# Designing a minibinder against a bacterial PTS EIIB protein

The target is a bacterial PTS EIIB type-4 domain-containing protein.

Target sequence: MPLVQVRIDDRLIHGQVVVGWRTTLKPGRIVLCSDEVATSDWQRTIYMSAVPEDLIASVLTIKETIETILSSGDDKERILLLVDSPKSIVRLVEAGVNIPEVNVGGMHFRPGKNQIAPFIFVDEDDINNFRKLYDKGIKLDGRDVPTRQSVDIARELKFDME

Starting binder sequence: MSERLRELIRRIRELIKRIDDPFSELARQHVDDLEELLDEVEEDDDEDDEELLRLIQRPLKALLKLLSKHSDTGEFREEFEGEFEEEEQ

Co-folded model of the target and the binder:
Amino acid sequence: MPLVQVRIDDRLIHGQVVVGWRTTLKPGRIVLCSDEVATSDWQRTIYMSAVPEDLIASVLTIKETIETILSSGDDKERILLLVDSPKSIVRLVEAGVNIPEVNVGGMHFRPGKNQIAPFIFVDEDDINNFRKLYDKGIKLDGRDVPTRQSVDIARELKFDME
Amino acid sequence: MSERLRELIRRIRELIKRIDDPFSELARQHVDDLEELLDEVEEDDDEDDEELLRLIQRPLKALLKLLSKHSDTGEFREEFEGEFEEEEQ
């Protein structure tokens, strides 16, 4: 199954992001990959309600996401994959999911996090997970919306100076 | 439709205040995100963008339904559902 984008957004899905990225990427299906959301009936309901009526969406655990992508299913379905953290991407990649590039779309402020872009705040765990992705040759592209100028996350974190 | 969504947001926030359990914080976060999106739609002079407003309305209606199951304000839920069903034609 082709992954047309793998996006980190700690708010997962919301209307304006869906409208903007849907018209650019034209996915057949959205997968919201989050263990917390997938195991909560009310959160599943809320996130699913933000999906346009003509777009198929699923809320899956990380394990279910791995199984869906790696199994012999409909290989032509174009998937927009949404995760809530860099750690989730590391788990997918370590399980053998092929992810050549990650869109870092939103990582909001919390105490202990430092800003590296207007829409990206990170702590040490985030940086360590981004480094793991970088060391595997995965491109880390910071863009909240399709029209924004890209931010090279690895460059902001100085991974290329080692 | 923007004004009706603002009223729905206000009423959902009132319902959230009556709930003393972990759902209230997550529900508040979702309402905050949706209100921010509504603010952005209104600032863009394109307040009548029906697609964006529907993407705000649907989660708000889902929140109302879920919060009504967690509280004894079922009358409140029915009132708002009726009002917004006319706009979904």
């Amino acid at each position: 199954m082709p992954l047309v984008q793998v996006r980190i957004d700690d708010r997962l899905i919301h209307g304006q992001v869906v409208v903007g990225w849907r018209t650019t990427l034209k996915p057949g299906r959205i997968v919201l990959c989050s263990d917390e959301v997938a195991t909560s009936d009310w959160q599943r309901t809320i996130y699913m309600s933000a999906v346009p009526e003509d777009l198929i969406a699923s809320v899956l655990t990380i394990k279910e996401t791995i199984e869906t992508i790696l199994s012999s299913g409909d290989d032509k379905e174009r998937i927009l994959l949404l995760v809530d953290s860099p750690k989730s991407i590391v788990r997918l990649v370590e399980a053998g999911v092929n992810i050549p590039e990650v869109n870092v779309g939103g990582m909001h402020f919390r105490p202990g996090k430092n800003q590296i872009a207007p829409f990206i705040f990170v702590d040490e765990d985030d940086i360590n997970n981004f480094r793991k992705l970088y060391d595997k040759g995965i491109k880390l592209d910071g863009r909240d919306v399709p029209t924004r100028q890209s931010v090279d996350i690895a460059r902001e974190l100085k991974f290329d100076m080692e | 439709m923007s004004e009706r969504l603002r009223e729905l947001i206000r009423r959902i926030r009132e319902l959230i205040k009556r709930i003393d359990d972990p759902f209230s914080e997550l529900a508040r976060q979702h309402v905050d995100d949706l209100e921010e999106l509504l603010d952005e739609v209104e600032e863009d002079d394109d307040e009548d963008d029906e697609e964006l407003l529907r993407l705000i309305q649907r989660p708000l209606k889902a929140l109302l339904k879920l919060l009504s199951k967690h509280s004894d304000t079922g009358e409140f839920r029915e009132e708002f559902e009726g009002e917004f069903e006319e706009e979904e034609q």

All structures and binding effects described here are predicted by computation, and none has been measured.

## 1. L26->V and E40->N

The mutant with L26->V and E40->N is predicted to perform like the parent sequence, meaning the best design so far, which here is the starting binder. Both positions lie in binder helix 2. Valine rests against target W42 as leucine does, and position 40 only grazes target Q16 with either side chain. The similar contacts probably explain the similar result. Neither substitution is kept.

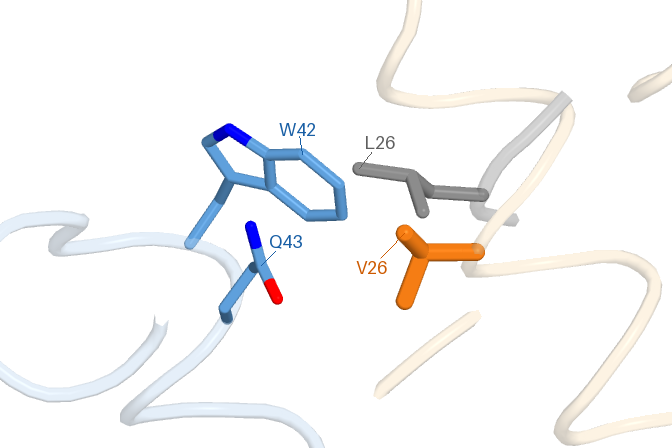
L26->V beside target W42 and Q43, with the old side chain in gray, the new one in orange and target residues in blue. Here and below, any dashes link polar atoms that lie close in one sampled model; only those that persist from model to model count as bonds in the text.

## 2. L52->Y, L55->I, L63->F and L66->F

For L52->Y, L55->I, L63->F and L66->F, the computed effect on binding is strongly unfavorable. In the parent sequence, these leucines form a nonpolar stripe along helix 3. L52 meets target V19, L55 meets target G15 and P52, L63 meets target I46, and L66 meets target W42, T45 and I46.

The mutant cannot be placed reliably on the target. Three added rings and a beta-branched isoleucine may reshape the stripe too much, but no single substitution can be blamed. All four are dropped.

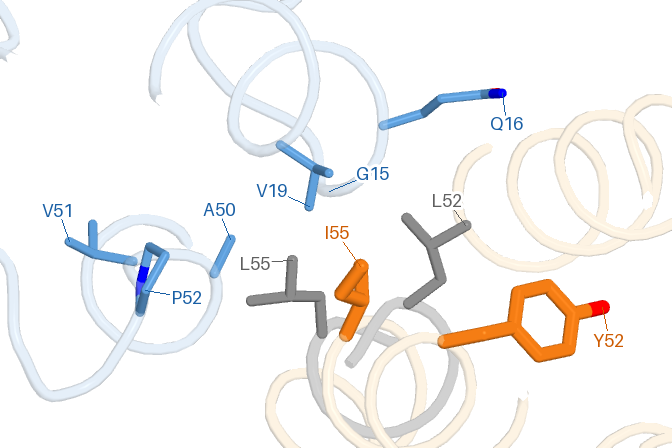
L55->I and L52->Y, overlaid on the parent's pose near target G15, V19 and P52.

## 3. D72->P

Following D72->P, the target is expected to be bound about as well as by the parent sequence. Position 72 lies in a binder loop, and neither residue there makes lasting contact with the target. Elsewhere, binder R58 loses its hydrogen bond to the backbone of target V51 at no evident cost, which suggests that this bond is dispensable. D72 stays.

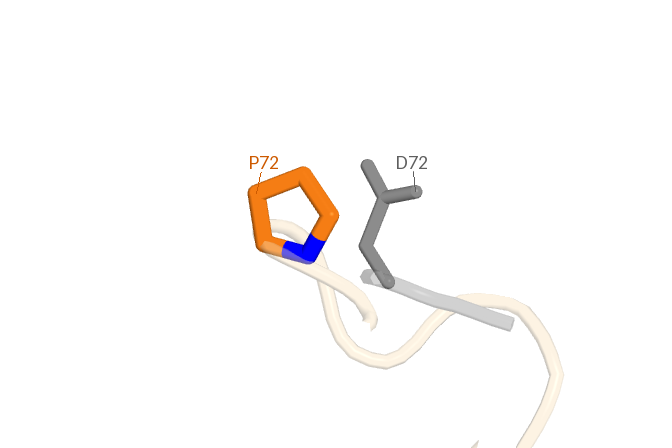
D72->P, with the old binder overlaid on the new pose and no target residue near enough to draw.

## 4. F23->Y, Q29->I, L55->F and R58->M

Together, F23->Y, Q29->I, L55->F and R58->M produce looser predicted binding than the parent sequence. In binder helix 2, Y23 keeps the contact with target W42, and position 29 remains off the interface. In helix 3, F55 still touches target P52 but trades target G15 for V18.

Binder M58 gives up arginine's hydrogen bond to the backbone of target V51 and only brushes target E53. That bond also disappears harmlessly in mutant 3, so the contacts offer no clear explanation. The parent sequence is retained.

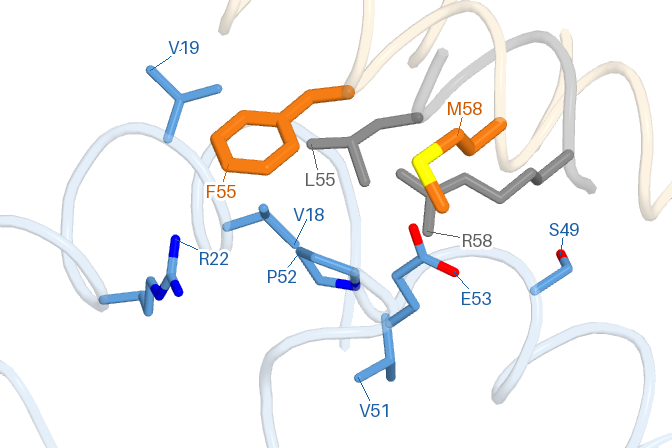
L55->F and R58->M with target V18, V51, P52 and E53.

## 5. F23->Y, L26->I, D33->G and L55->I

With F23->Y, L26->I, D33->G and L55->I, predicted affinity for the target worsens. In the parent sequence, F23 and L26 lie against target W42, L55 touches target G15 and P52, and D33 forms a salt bridge with target R11.

The mutant's binding position is uncertain. Glycine cannot form a salt bridge and tends to destabilize helices, so it is a plausible cause, although its effect is not isolated. None of the substitutions is kept.

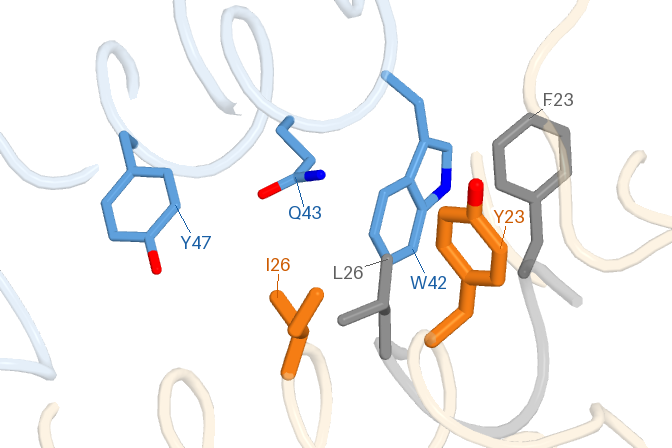
L26->I and F23->Y next to target W42, Q43 and Y47.

## 6. F23->L, H30->F, E40->A and R58->V

The binder with F23->L, H30->F, E40->A and R58->V is predicted to underperform the parent sequence by a wide margin. Binder H30 originally sits against target W42, I46 and Y47, with binder F23 also on that tryptophan. Binder R58 bonds to the backbone of target V51, while E40 hardly reaches the target.

No dependable complex emerges. Replacing three polar side chains with nonpolar ones may suit this partly polar surface poorly, but there are no new contacts to check that idea against. The mutant is set aside.

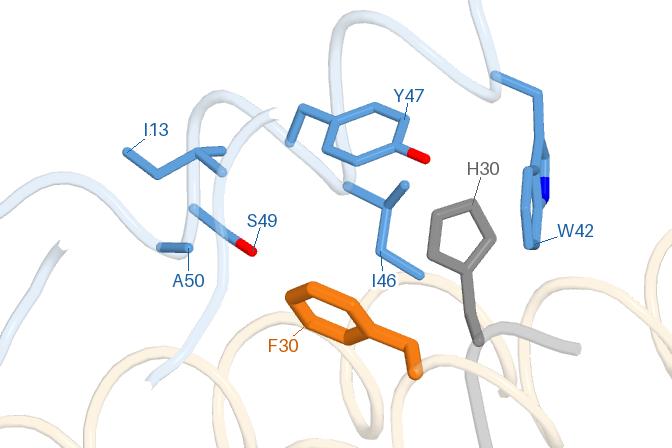
H30->F among target I13, W42, I46 and Y47.

## 7. A27->W, H30->V, L37->Y and P59->D

The modelled effect of A27->W, H30->V, L37->Y and P59->D on binding is very unfavorable. In the parent sequence, A27 just reaches target W42, H30 lies against target W42, I46 and Y47, and L37 has no stable partner. Binder P59, in helix 3, rests on target S49 and A50.

The mutant has no trustworthy pose, so any explanation is tentative. Tryptophan may overfill an alanine's space, and aspartate may bury a charge with nothing to balance it. The parent sequence stands.

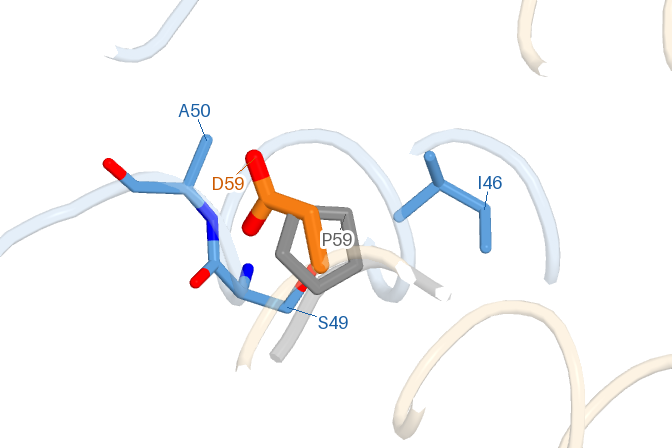
P59->D, superimposed on the parent's pose beside target I46, S49 and A50.

## 8. F23->W, L37->F, E40->D and R58->L

After F23->W, L37->F, E40->D and R58->L, the target is expected to be bound far less well than by the parent sequence. The substitutions enlarge the binder ring that meets target W42 and remove the arginine that bonds to target V51. Binder L37 and E40 have little or no target contact to lose.

Added bulk on helix 2 might obstruct docking, but the mutant's placement is too uncertain to tell. Nothing is carried forward.

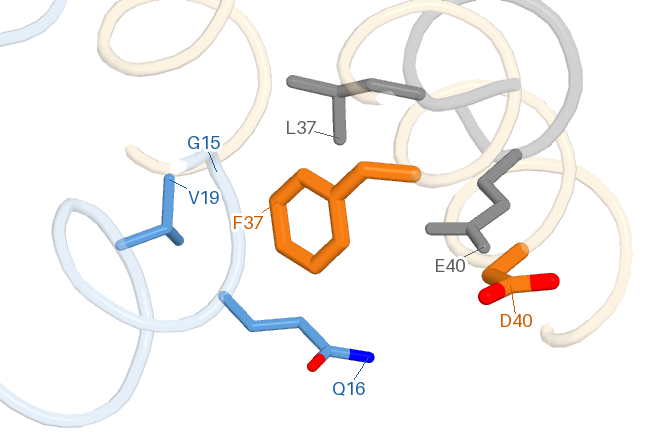
L37->F and E40->D near target G15, Q16 and V19.

## 9. F23->M and H30->Q

F23->M and H30->Q produce tighter modelled binding than the parent sequence. Flexible M23 preserves the binder's contact with target W42. Whereas binder H30 leans on target W42, I46 and Y47, Q30 keeps only the isoleucine and forms a hydrogen bond to the backbone of target I13. Glutamine's amide is well suited to pairing with the exposed backbone of a loop.

The binder also shifts. Its P22 now meets target W42 and its L26 reaches target I46 and Y47, while L55 leaves target G15 and P59 leaves target A50. The gain may come from this reseating as much as from the new bond. Both substitutions enter the parent sequence.

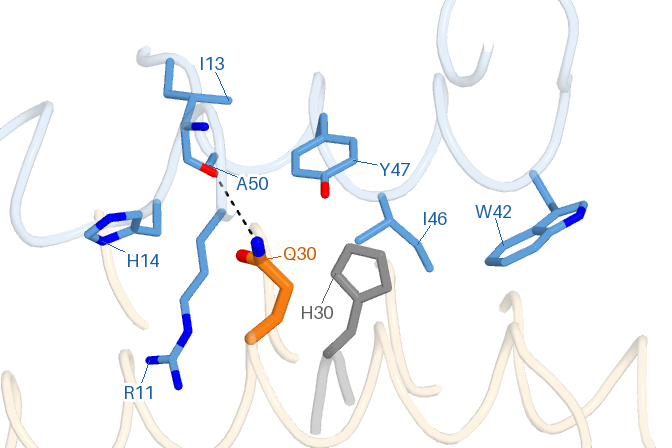
H30->Q with target I13, H14, W42, I46 and Y47.

## 10. L55->Y

With L55->Y, predicted affinity for the target improves. In the shifted pose, binder L55 touches target V18 and P52. Tyrosine keeps both, extends to target G15 and A50, and forms a hydrogen bond to the backbone of that alanine.

Here the credit belongs to a single substitution. The likely reason is that the ring fills the space between small or nonpolar target residues, while the hydroxyl offers the backbone a polar partner. Y55 is carried forward.

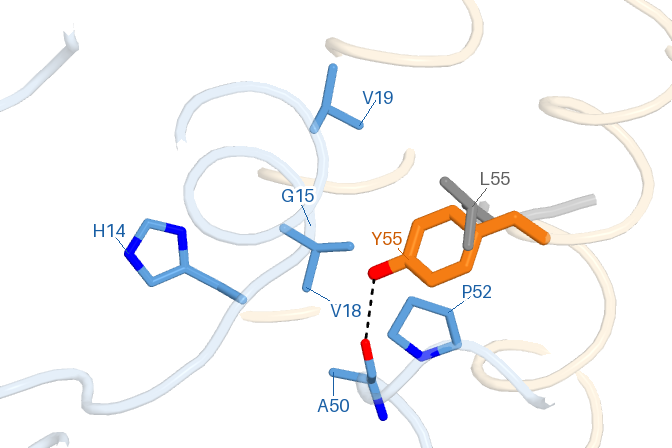
L55->Y between target G15, V18, A50 and P52.

## 11. L26->A, D33->E, L37->F and R58->K

The mutant with L26->A, D33->E, L37->F and R58->K is predicted to fall far short of the parent sequence. All four positions now belong to the interface. Binder L26 touches target W42, Q43, I46 and Y47, and D33 bonds to target H14 and the backbone of target G15 and Q16. Binder L37 covers target G15, Q16 and V19, while R58 bonds to the backbone of target S49 and V51.

No reliable arrangement is found for the mutant. Alanine probably leaves a gap, and even substitutions that preserve charge can misplace hydrogen-bonding groups. The set is discarded.

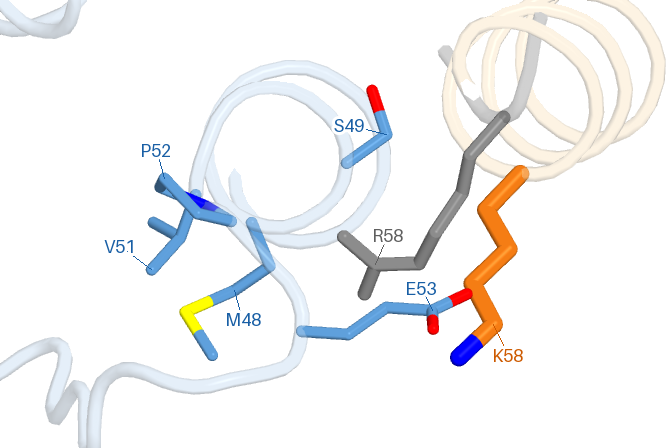
R58->K, overlaid on the parent's pose near target S49, V51 and E53.

## 12. D39->L and A62->K

For D39->L and A62->K, the computed effect on binding is strongly unfavorable. Binder position 39 stays away from the target. In helix 3, A62 scarcely reaches target S49, whereas K62 lies against it and bonds to the backbone of target V51.

Elsewhere, binder Y55 gains a hydrogen bond to target R22, and P59 regains target A50. Binder D33 forms a salt bridge with target R11 but loses its hydrogen bonds to target H14, G15 and Q16. Losing that grip may outweigh all the additions, so new contacts alone are a poor guide. Neither substitution is kept from this mutant.

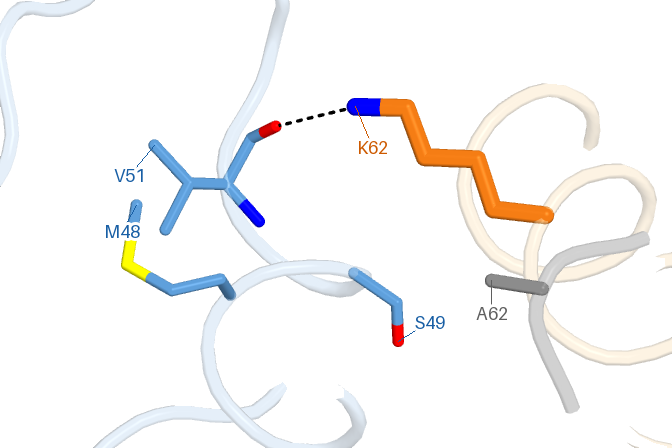
A62->K beside target M48, S49 and V51.

## 13. L26->Q

Following L26->Q, the target is expected to be bound much more weakly than by the parent sequence. Binder L26 nestles among target W42, Q43, I46 and Y47, and with glutamine there the binder has no well-defined docking position.

An amide is costly to remove from water, and this largely hydrophobic patch probably offers little in return. Valine's tolerance in mutant 1, though in the earlier pose, also fits a need for a nonpolar residue. L26 stays.

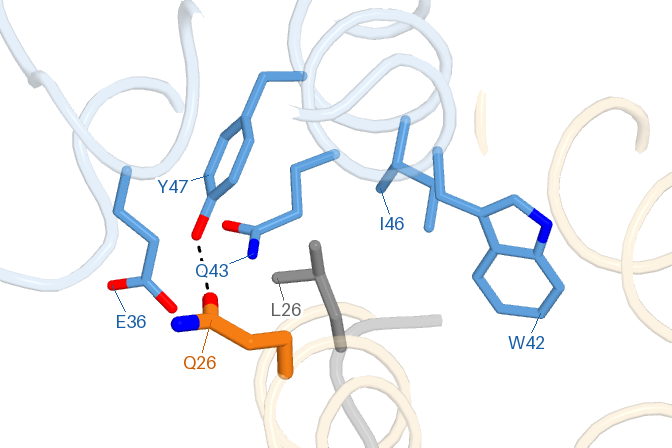
L26->Q among target W42, Q43, I46 and Y47.

## 14. L66->F

Compared with the parent sequence, L66->F produces looser predicted binding. Binder L66 touches target T45 and I46, and phenylalanine adds target W42. Binder P59 and A62 also settle onto target A50 and S49, respectively.

However, binder Q30 leaves target I46. Binder Y55 gains a hydrogen bond to target R22 but loses both target G15 and its bond to the backbone of target A50. In this sequence, the larger ring seems to gain local contact at the expense of the fit elsewhere. The parent sequence is unchanged.

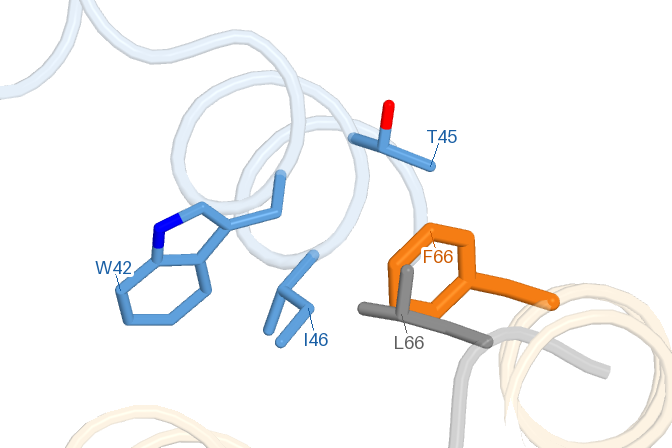
L66->F against target W42, T45 and I46.

## 15. D33->Q and Y55->A

With D33->Q and Y55->A, modelled affinity for the target drops sharply. Binder Q33 still touches target H14 but makes none of aspartate's hydrogen bonds to target H14, G15 and Q16. Binder A55 loses all of tyrosine's contacts, and L26 slips off target W42.

Glutamine may be too long for its site and alanine too short, although their shares of the loss cannot be separated. Both are dropped.

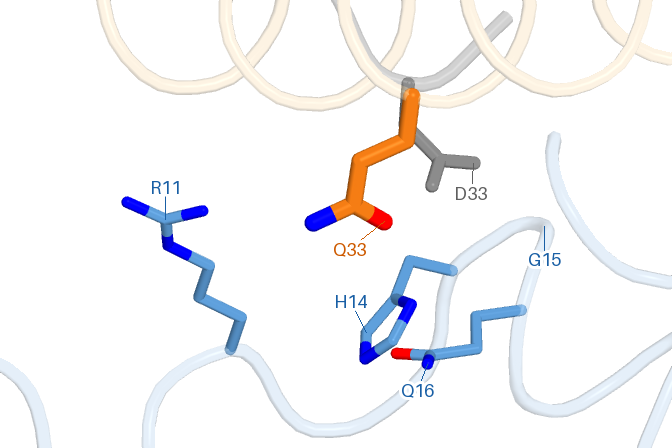
D33->Q near target R11, H14, G15 and Q16.

## 16. S24->G, D33->S, A62->K and L66->F

The binder with S24->G, D33->S, A62->K and L66->F is predicted to outperform the parent sequence. Position 24 has no lasting target contact before or after. Binder S33 stays against target H14 and, of aspartate's hydrogen bonds, keeps the one to the backbone of target G15. Binder K62 lies on target S49 and bonds to the backbone of target V51, while F66 adds target W42.

As in mutant 14, binder Q30 leaves target I46, and Y55 loses target G15 and its bond to target A50, so those losses alone do not decide the outcome. A62->K and L66->F both appear in earlier, poorer mutants, which points to the importance of context. Perhaps the small serine accommodates a fit that aspartate cannot, but no mutant isolates this. All four substitutions are carried forward.

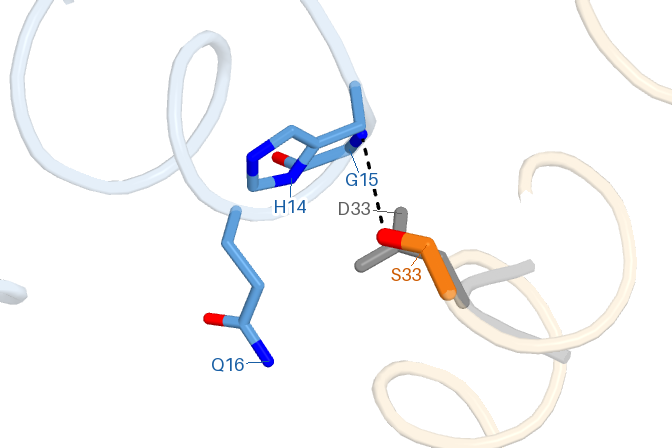
D33->S beside target H14, G15 and Q16.

## 17. P59->V and F76->K

The predicted effect of P59->V and F76->K on binding is favorable. Binder P59 touches target A50, whereas V59 covers both target S49 and A50. Position 76, in a binder loop, stays off the interface.

Binder S33 gains a bond to the backbone of target Q16, and Y55 recovers target G15 and its bond to target A50. Meanwhile, binder K62 loses its bond to target V51, and L63 leaves target I46. Replacing proline restores a backbone NH and may let helix 3 sit better, though a contribution from K76 cannot be excluded. Both join the parent sequence.

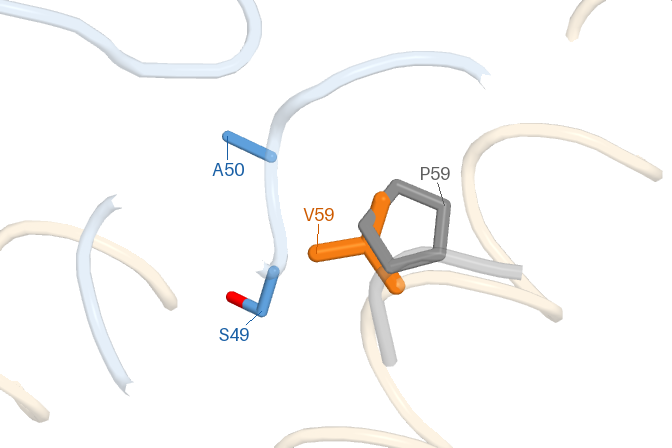
P59->V against target S49 and A50.

## 18. L26->F and F66->M

After L26->F and F66->M, the target is expected to be bound less well than by the parent sequence. Binder F26 meets the same target residues as leucine, so its extra bulk wins no new partner. Binder M66 keeps target T45 and I46 but loses target W42. Elsewhere, binder Q30 regains target I46 and L63 leaves target S49.

Either crowding at position 26 or the lost aromatic contact at position 66 could explain the decline. Neither substitution is kept.

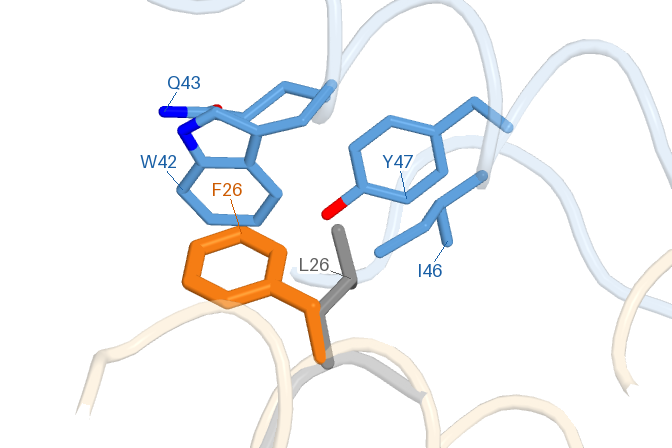
L26->F among target W42, Q43, I46 and Y47.

## The best design and what the target favors

The best design is mutant 17, which is predicted to bind far better than the starting binder and has a confidently modelled interface. It carries F23->M, S24->G, H30->Q, D33->S, L55->Y, P59->V, A62->K, L66->F and F76->K.

Final binder sequence: MSERLRELIRRIRELIKRIDDPMGELARQQVDSLEELLDEVEEDDDEDDEELLRYIQRVLKKLLKFLSKHSDTGEKREEFEGEFEEEEQ

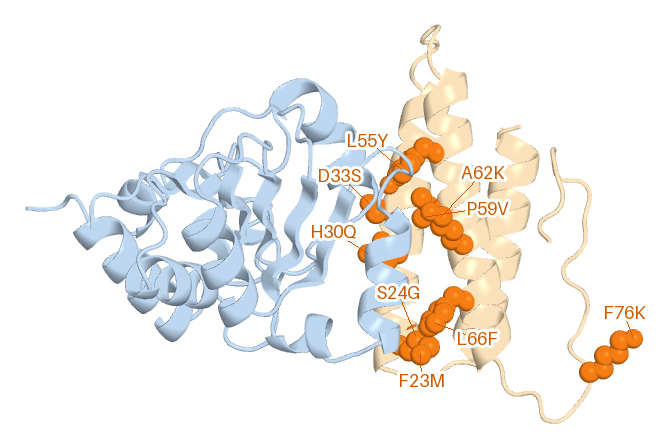
The whole final complex, with the target in pale blue, the binder in pale orange and side chains that differ from the start as orange spheres.

The predictions favor nonpolar cover for the target helix bearing W42, I46 and Y47. Leucine at binder position 26 is central, supported by P22, M23 and F66, although that phenylalanine is favored only in combination with other substitutions.

Along target I13 to Q16, they favor polar side chains that can bond to backbone: glutamine at binder position 30 and a short residue, serine or aspartate depending on context, at 33. Binder L37 and L52 cover the neighboring target V19.

Between target G15, V18, A50 and P52, they favor tyrosine at binder position 55, the only gain traced to a single substitution. Binder V59, K62 and L63 continue the contact over target S49, and binder R58 pairs with target E53.

The predictions argue against a polar residue at binder position 26. Less certainly, since the evidence comes from combined substitutions, they also disfavor alanine at 26 or 55, glycine or longer side chains at 33, and several new aromatic rings at once. Overall, they favor a binder that covers the hydrophobic patch while keeping its hydrogen bonds to the target's backbone.